Substitutions at the interface between a nanobody and a Sporomusa DUF2007 protein

The target was a DUF2007 domain-containing protein from Sporomusa, or possibly one domain of it, with the sequence: MEYIRIATIEDEFEAQILASILAERQIKHYLKSFHDSAYDGLFQKNYGWGALFAPKDNEQEILEIIEDIRKSV

The starting binder was a nanobody (VHH) with the sequence: EVQLVESGGGLVQPGGSLRLSCAASGFTFRYWKMGWFRQAPGQEREFVAAITGVLGRADYSDSAEGRFTISRDNAKNTVYLQMNSLKPEDTGVYFCARLLGAGRGLRADVWGQGTQVTVSS

Predicted starting complex, target first:
């Protein structure tokens, strides 16, 4: 089963909530942060926190969850 | 222990209304999409409505749209189905469900025991 990039994750708070939901639902995934050092704040504002990867079959469900946790204005 | 307990079913005349409730326990309620299904005698269970966990976005079957409203109260761990303009063809056992998937892959992993709705003159 091949993992694909599903979405860019905007900040660490979003990453934590998303990971909690996916873990409880037992949805295969992993998160990859773009940072590992002192660049955190500026890098996140310009490129986001990181990305979410999962099997293609989970893409639609994961995108629905992401939309459900992102407020719409 | 994960449990879903429906209530609010009954006998009602055509054109009447009912409100179903489903009390959930044993899991983090707001993390899960919830839904209502129904089953008439001799038929398979059919989708009625679903609602997402956080923002509460709803989807309906064609037969439910315009007449039924799904809602949830995450503080009370409860999902509701308001049914208006009821017809005899709405008769059946209504099941609350905890849902997985999306679109055509939507499925239930936990069911309640059901509550009977009967629409008859």
């Amino acid at each position: 089963m091949e993992y694909i990039r599903i979405a860019t994750i905007e900040d660490e708070f979003e990453a934590q909530i998303l990971a909690s939901i996916l873990a409880e639902r037992q949805i295969k995934h992993y998160l990859k942060s773009f940072h590992d050092s002192a660049y955190d704040g500026l890098f996140q504002k310009n490129y986001g926190w990181g990305a979410l990867f999962a099997p293609k079959d989970n893409e639609q469900e994961i995108l629905e969850i992401i939309e459900d946790i992102r407020k719409s204005v | 222990e994960v449990q879903l307990v429906e209530s609010g079913g009954g006998l009602v005349q055509p054109g009447g209304s009912l409100r179903l409730s489903c009390a959930a326990s044993g899991f983090t309620f707001r993390y899960w999409k919830m839904g209502w299904f129904r089953q008439a005698p001799g038929q398979e269970r059919e989708f009625v409505a679903a609602i997402t966990g956080v923002l509460g976005r709803a989807d309906y079957s064609d037969s439910a749209e315009g007449r039924f409203t799904i809602s949830r109260d995450n503080a009370k761990n409860t999902v509701y189905l308001q049914m208006n303009s009821l017809k005899p063809e709405d008769t059946g056992v209504y099941f609350c469900a905890r849902l997985l998937g999306a679109g055509r892959g939507l499925r239930a992993d936990v069911w309640g025991q059901g509550t009977q709705v009967t629409v008859s003159s």

The site was largely helical and rich in acidic residues. The binder's CDR1 loop lay against target S20, I21, E24 and R25, its CDR2 gathered around target D68, and its CDR3 reached target R25, Q60 and E61. Residues are numbered sequentially along each chain, without an antibody numbering scheme. All structures and outcomes were computational predictions, and none was tested experimentally. Each design was ranked against the best one preceding it, called the parent sequence.

The first design carried L100R in CDR3, where leucine had rested against target R25. The substitution was predicted to be helpful and entered the parent sequence. Arginine formed a hydrogen bond to the backbone of target R25, which a leucine side chain cannot do, and its positive charge may also have suited the acidic surroundings.

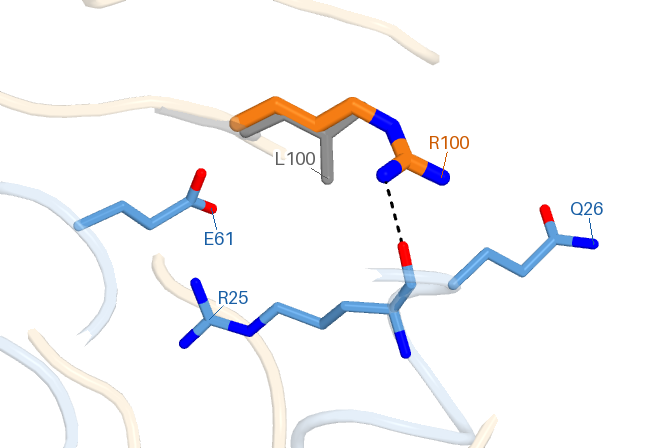
Close-up of L100R, with the old side chain in gray, the new one in orange, and target R25, Q26 and E61 in blue. The close-ups each come from a single predicted structure, whose polar contacts are dashed; a bond that most other predictions lack is treated as absent in the text.

In CDR1, Y31M replaced a tyrosine that lay across target S20, I21 and E24 and hydrogen bonded through its backbone to target R25. This design was predicted to bind far worse. Methionine kept the same partners, so the contacts alone did not explain the loss. A flexible chain may have covered this surface less well than a flat ring.

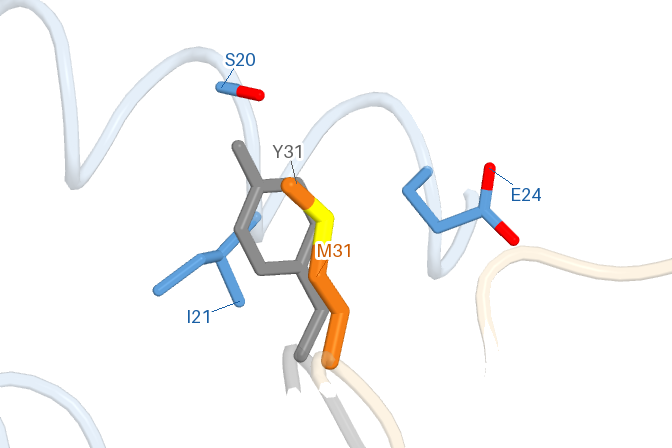
Y31M is shown with target S20, I21 and E24.

F27Y added a hydroxyl to a CDR1 phenylalanine that only grazed target E24. The change was predicted to be harmless, though it offered no gain and was not kept. Tyrosine remained just as peripheral, which probably explained the tolerance, and the added contact between binder T28 and target E24 made no evident difference.

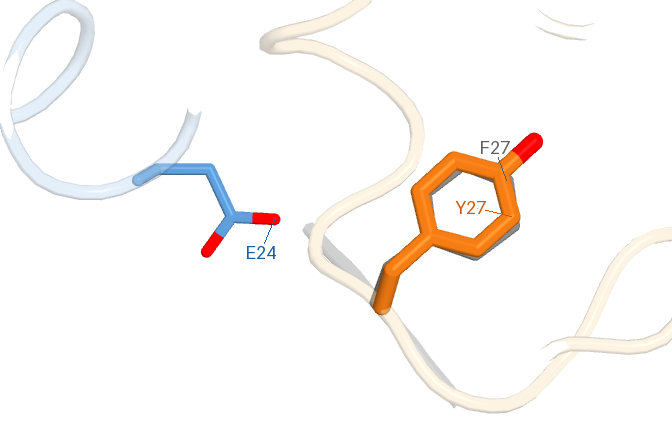
F27Y is shown beside target E24.

W32E put glutamate in place of a CDR1 tryptophan that hydrogen bonded to target E24 and pressed against both E24 and R25. It was expected to hurt severely. The binder could no longer be placed reliably, leaving no new contacts to interpret. Plausibly, the substitution both removed a broad packing surface and brought a repelling charge toward target E24.

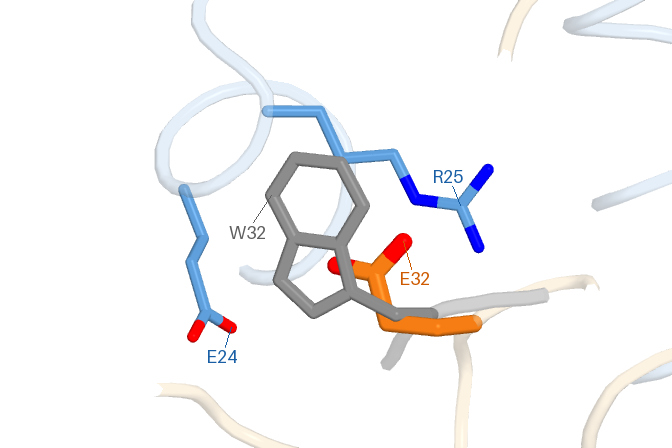
W32E is shown with target E24 and R25.

W32Y exchanged the same tryptophan, with its contacts to target E24 and R25, for a smaller aromatic residue. The design was predicted to bind worse. Tyrosine still touched both residues, but its hydrogen bond went to the backbone of target E24, and binder R100 now sat close to the like charge of target R25. Either that repulsion or the smaller ring could have contributed, and W32 stayed.

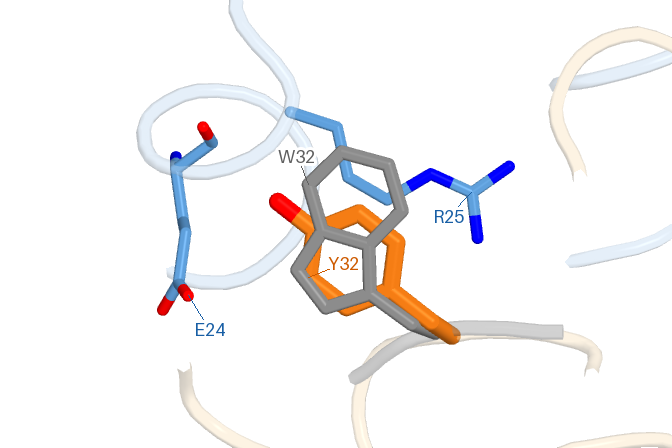
W32Y is shown with target E24 and R25.

In CDR3, G101I placed a branched side chain on a glycine whose backbone had hydrogen bonded to target E61. The substitution was predicted to be very harmful. Isoleucine touched target Q60, E61 and E64, and binder R100 gained a salt bridge to target E61, but the backbone bond disappeared and binder A102 lost contact with target Q60. Close approach of the main chain seemed to matter more than added packing.

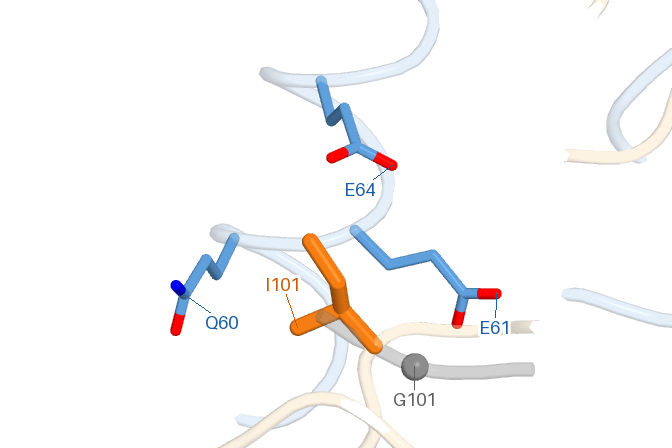
G101I is shown with target Q60, E61 and E64.

R100Y replaced the arginine that bonded to the backbone of target R25. Much worse binding was predicted, and no dependable arrangement of the complex emerged. Tyrosine can also donate a hydrogen bond, but it is uncharged, and its rigid ring may have been unable to follow the path of the arginine.

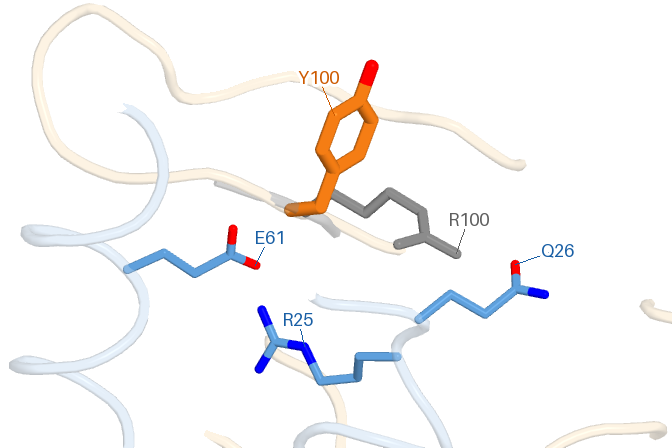
R100Y is shown with target R25, Q26 and E61.

G101A added a methyl group to the glycine whose backbone met target E61. This was expected to hurt greatly, and the position of the binder became uncertain. Together with the isoleucine variant, the result suggested that the loop needed either the small size of glycine or a backbone conformation that other residues adopt poorly.

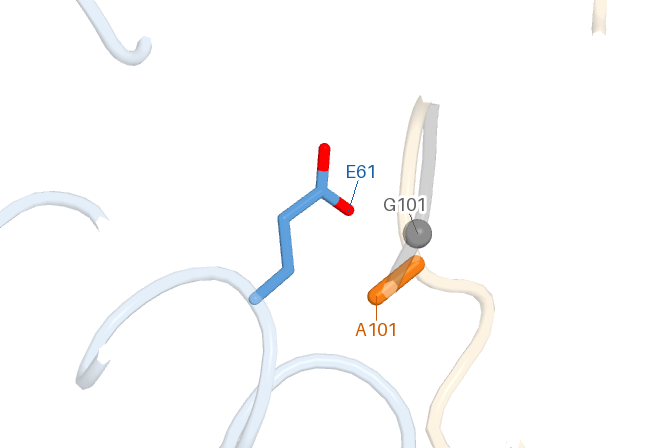
G101A is shown beside target E61.

With R100K, lysine took the place of the arginine bonded to the main chain of target R25. The exchange was predicted to be harmless, and the parent sequence kept arginine. Lysine made the same bond, while binder T28 gained one to target E24. A long, flexible, positively charged donor thus appeared to be the useful feature at position 100.

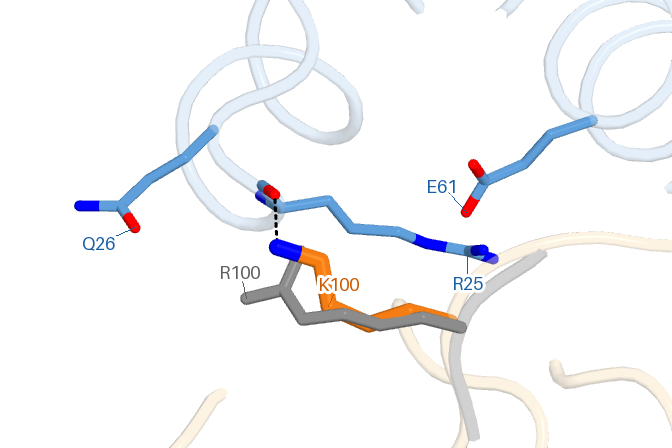
R100K is shown with target R25, Q26 and E61.

Y31N introduced a small amide where tyrosine had covered target S20, I21 and E24. The design was predicted to bind much worse. Asparagine retained the backbone bond to target R25, touched I21 and hydrogen bonded to E24, but no longer packed against S20 or E24. The new polar contact apparently could not make up for the surface that the ring had buried.

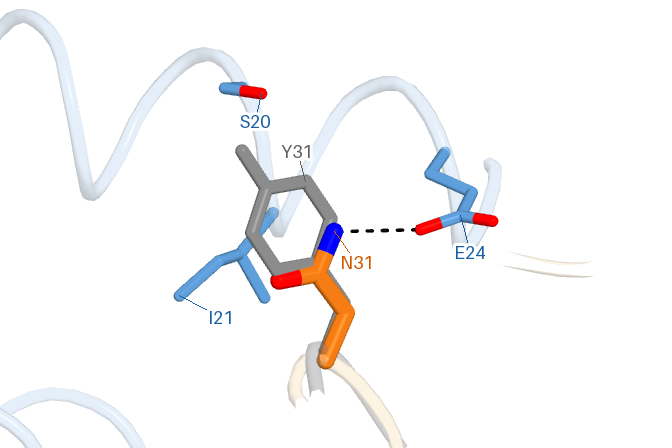
Y31N is shown with target S20, I21 and E24.

In CDR2, L55Y replaced a leucine that leaned on target D68 and bonded to it through the backbone. This design was predicted to bind better and became the parent sequence, carrying L100R+L55Y. Tyrosine preserved both interactions and extended to target K71 and S72. The gain probably came from covering more of the helix without disturbing the backbone bond.

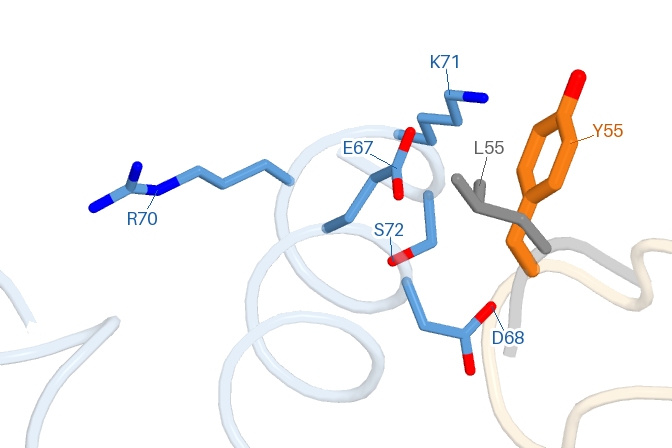
L55Y is shown with target E67, D68, R70, K71 and S72.

V54F altered the adjacent valine, whose packing and backbone hydrogen bond had been confined to target D68. The substitution was expected to help, and it joined the other two in the parent sequence. Phenylalanine kept those contacts and reached target I17, I21 and I69, while binder Y31 also came against target I17. The ring seemed to fill a hydrophobic patch that valine had been too short to reach.

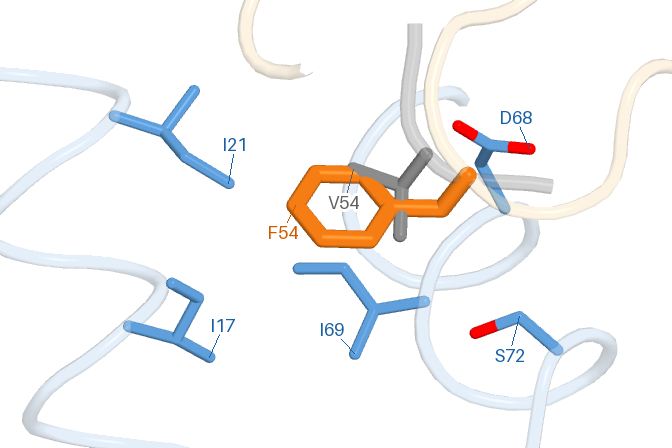
V54F is shown with target I17, I21, D68, I69 and S72.

F54H substituted histidine for the phenylalanine now lying against target I17, I21, D68 and I69. Far worse binding was predicted. The binder shifted on the target, histidine retained only target D68 and I69, and binder Y31 parted from target I17. A smaller, more polar ring was probably a poor match for the isoleucines.

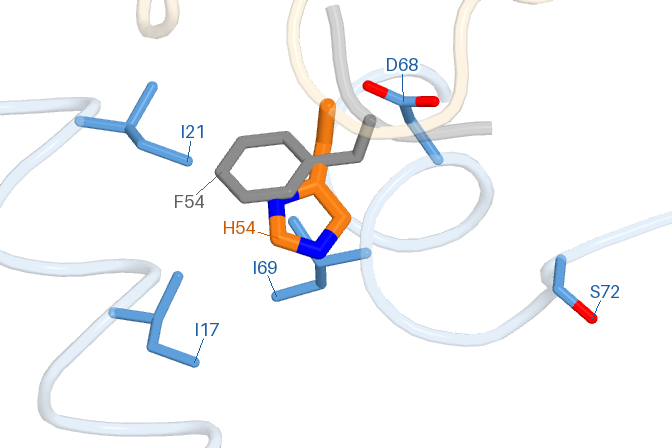
F54H is shown with target I17, I21, D68, I69 and S72.

F54Y added a hydroxyl to the same phenylalanine, amid target D68 and the isoleucines. It was predicted to be harmful. Tyrosine kept all the partners of phenylalanine, but its neighbours rearranged. Binder Y31 lost target I17, binder Y55 traded packing against target D68 and S72 for I69, and binder R57 bonded to the backbone of target E67. Accommodating a hydroxyl in a nonpolar patch may have caused both the rearrangement and the penalty.

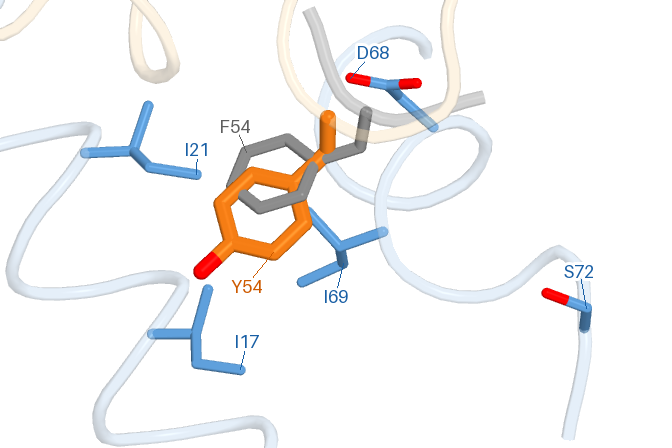
F54Y is shown with target I17, I21, D68, I69 and S72.

G101R placed a positive side chain on the glycine whose backbone bonded to the acidic target residue E61. This design was predicted to bind far worse. Arginine lay against target Q60 and E61 without forming a salt bridge, the backbone bond was lost, the binder moved, and its A102 left target Q60. As with isoleucine and alanine, the loop seemed unable to accept a side chain here, even one of complementary charge.

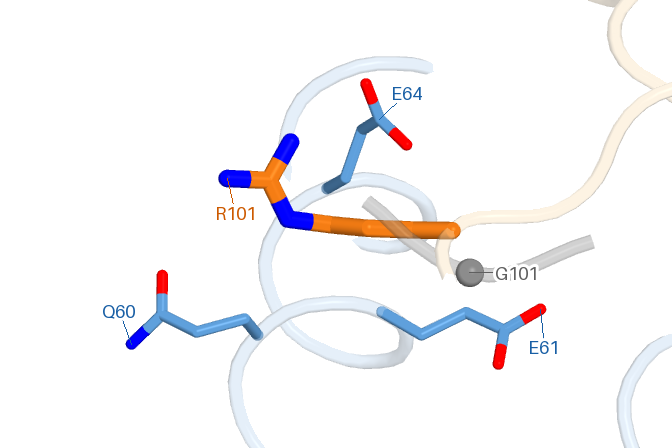
G101R is shown with target Q60, E61 and E64.

F54Q exchanged the ring that contacted target I17, I21, D68 and I69 for a flexible amide. The substitution was expected to hurt badly, and it yielded no trustworthy placement of the binder. Although contacts could not be assigned, the outcome agreed with the valine, histidine and tyrosine variants in suggesting a preference for a large, nonpolar side chain.

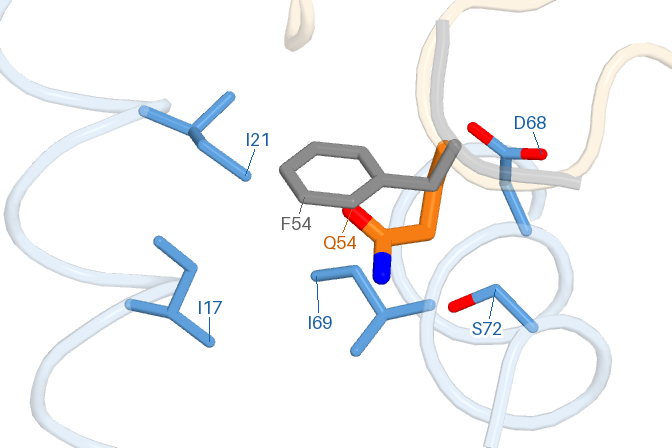
F54Q is shown laid onto the pose of the parent sequence, with target I17, I21, D68, I69 and S72.

Y55P replaced the tyrosine that ran along target D68, K71 and S72 and made a backbone bond to D68. It was predicted to be strongly harmful. Proline touched target D68 and S72 but not K71, the backbone bonds from binder positions 54 and 55 to target D68 vanished, and binder Y31 lost target I17. Proline has no amide hydrogen to donate, and its constrained backbone probably distorted the neighbouring residue as well.

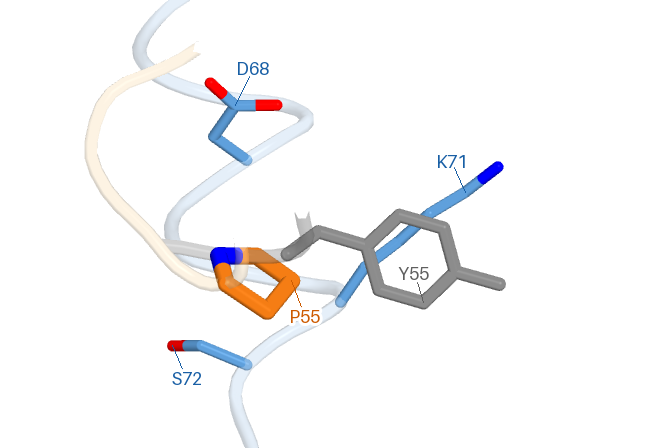
Y55P is shown with target D68, K71 and S72.

Y31F removed the hydroxyl from the CDR1 tyrosine, which in this parent sequence covered target I17, S20, I21 and E24. Predicted binding was essentially unchanged, and tyrosine was retained. Phenylalanine reproduced the packing and the backbone bond to target R25. Set beside the methionine and asparagine variants, this implied that the aromatic ring mattered and the hydroxyl was dispensable.

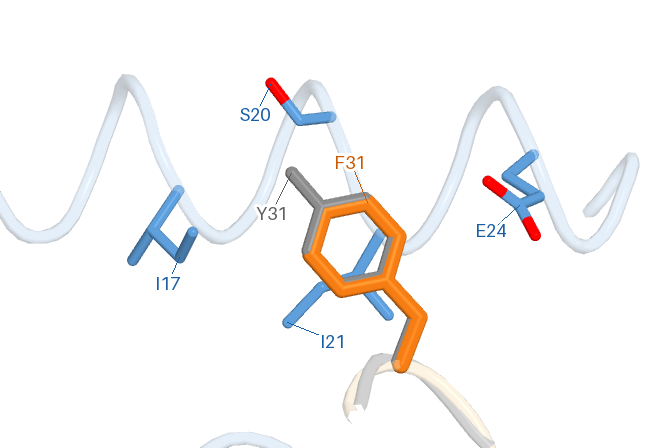
Y31F is shown with target I17, S20, I21 and E24.

Y55W enlarged the aromatic residue lying along target D68, K71 and S72. The substitution was expected neither to help nor to hurt, and it was not adopted. Tryptophan touched the same residues and kept the backbone bond to target D68, suggesting that tyrosine already covered the useful surface.

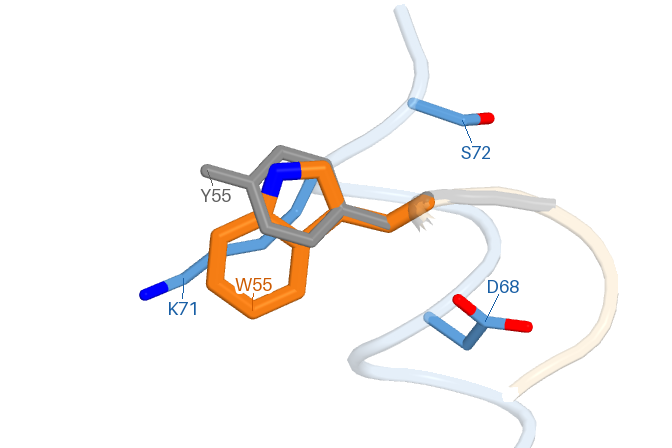
Y55W is shown with target D68, K71 and S72.

The highest-ranked design overall carried V54F+L55Y+L100R. It was predicted to bind far better than the starting nanobody, and its interface was modelled with confidence. Its sequence was: EVQLVESGGGLVQPGGSLRLSCAASGFTFRYWKMGWFRQAPGQEREFVAAITGFYGRADYSDSAEGRFTISRDNAKNTVYLQMNSLKPEDTGVYFCARLRGAGRGLRADVWGQGTQVTVSS

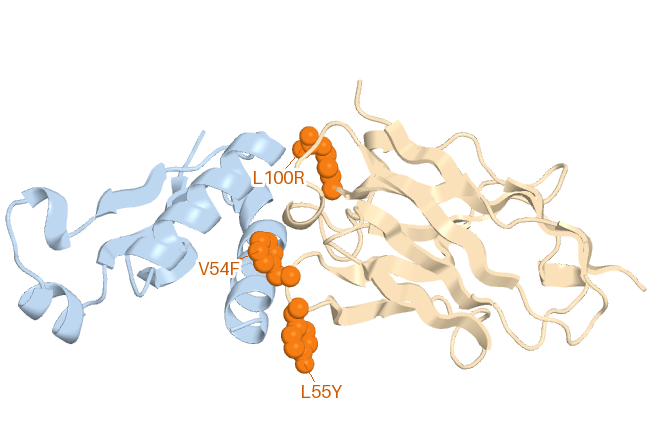
The whole final complex is shown with the target in pale blue, the binder in pale orange, and the side chains changed by V54F+L55Y+L100R as orange spheres.

Taken together, the predictions favored a binder that combined aromatic packing with backbone hydrogen bonds to the target's acidic residues. In CDR2, T52 and the main chain of positions 53 to 55 held target D68. Phenylalanine was preferred at binder position 54, against target I17, I21 and I69, and tyrosine or tryptophan at position 55, along target K71 and S72. In CDR1, the preference was for tyrosine or phenylalanine at position 31 and tryptophan at position 32, together covering target I17, S20, I21, E24 and R25. In CDR3, it was for arginine or lysine at position 100, bonded to the backbone of target R25, and glycine at position 101, next to target E61. Binder T28 bonded to target E24, binder K33 paired with target E64, and binder A102 touched target Q60 and E61, but these positions were not varied.

The predictions argued against nonaromatic residues at binder position 31, a smaller or acidic residue at 32, polar groups at 54, proline at 55 and tyrosine at 100. They also disfavored every side chain tried at position 101, where neither added packing nor a complementary charge compensated for the loss of glycine.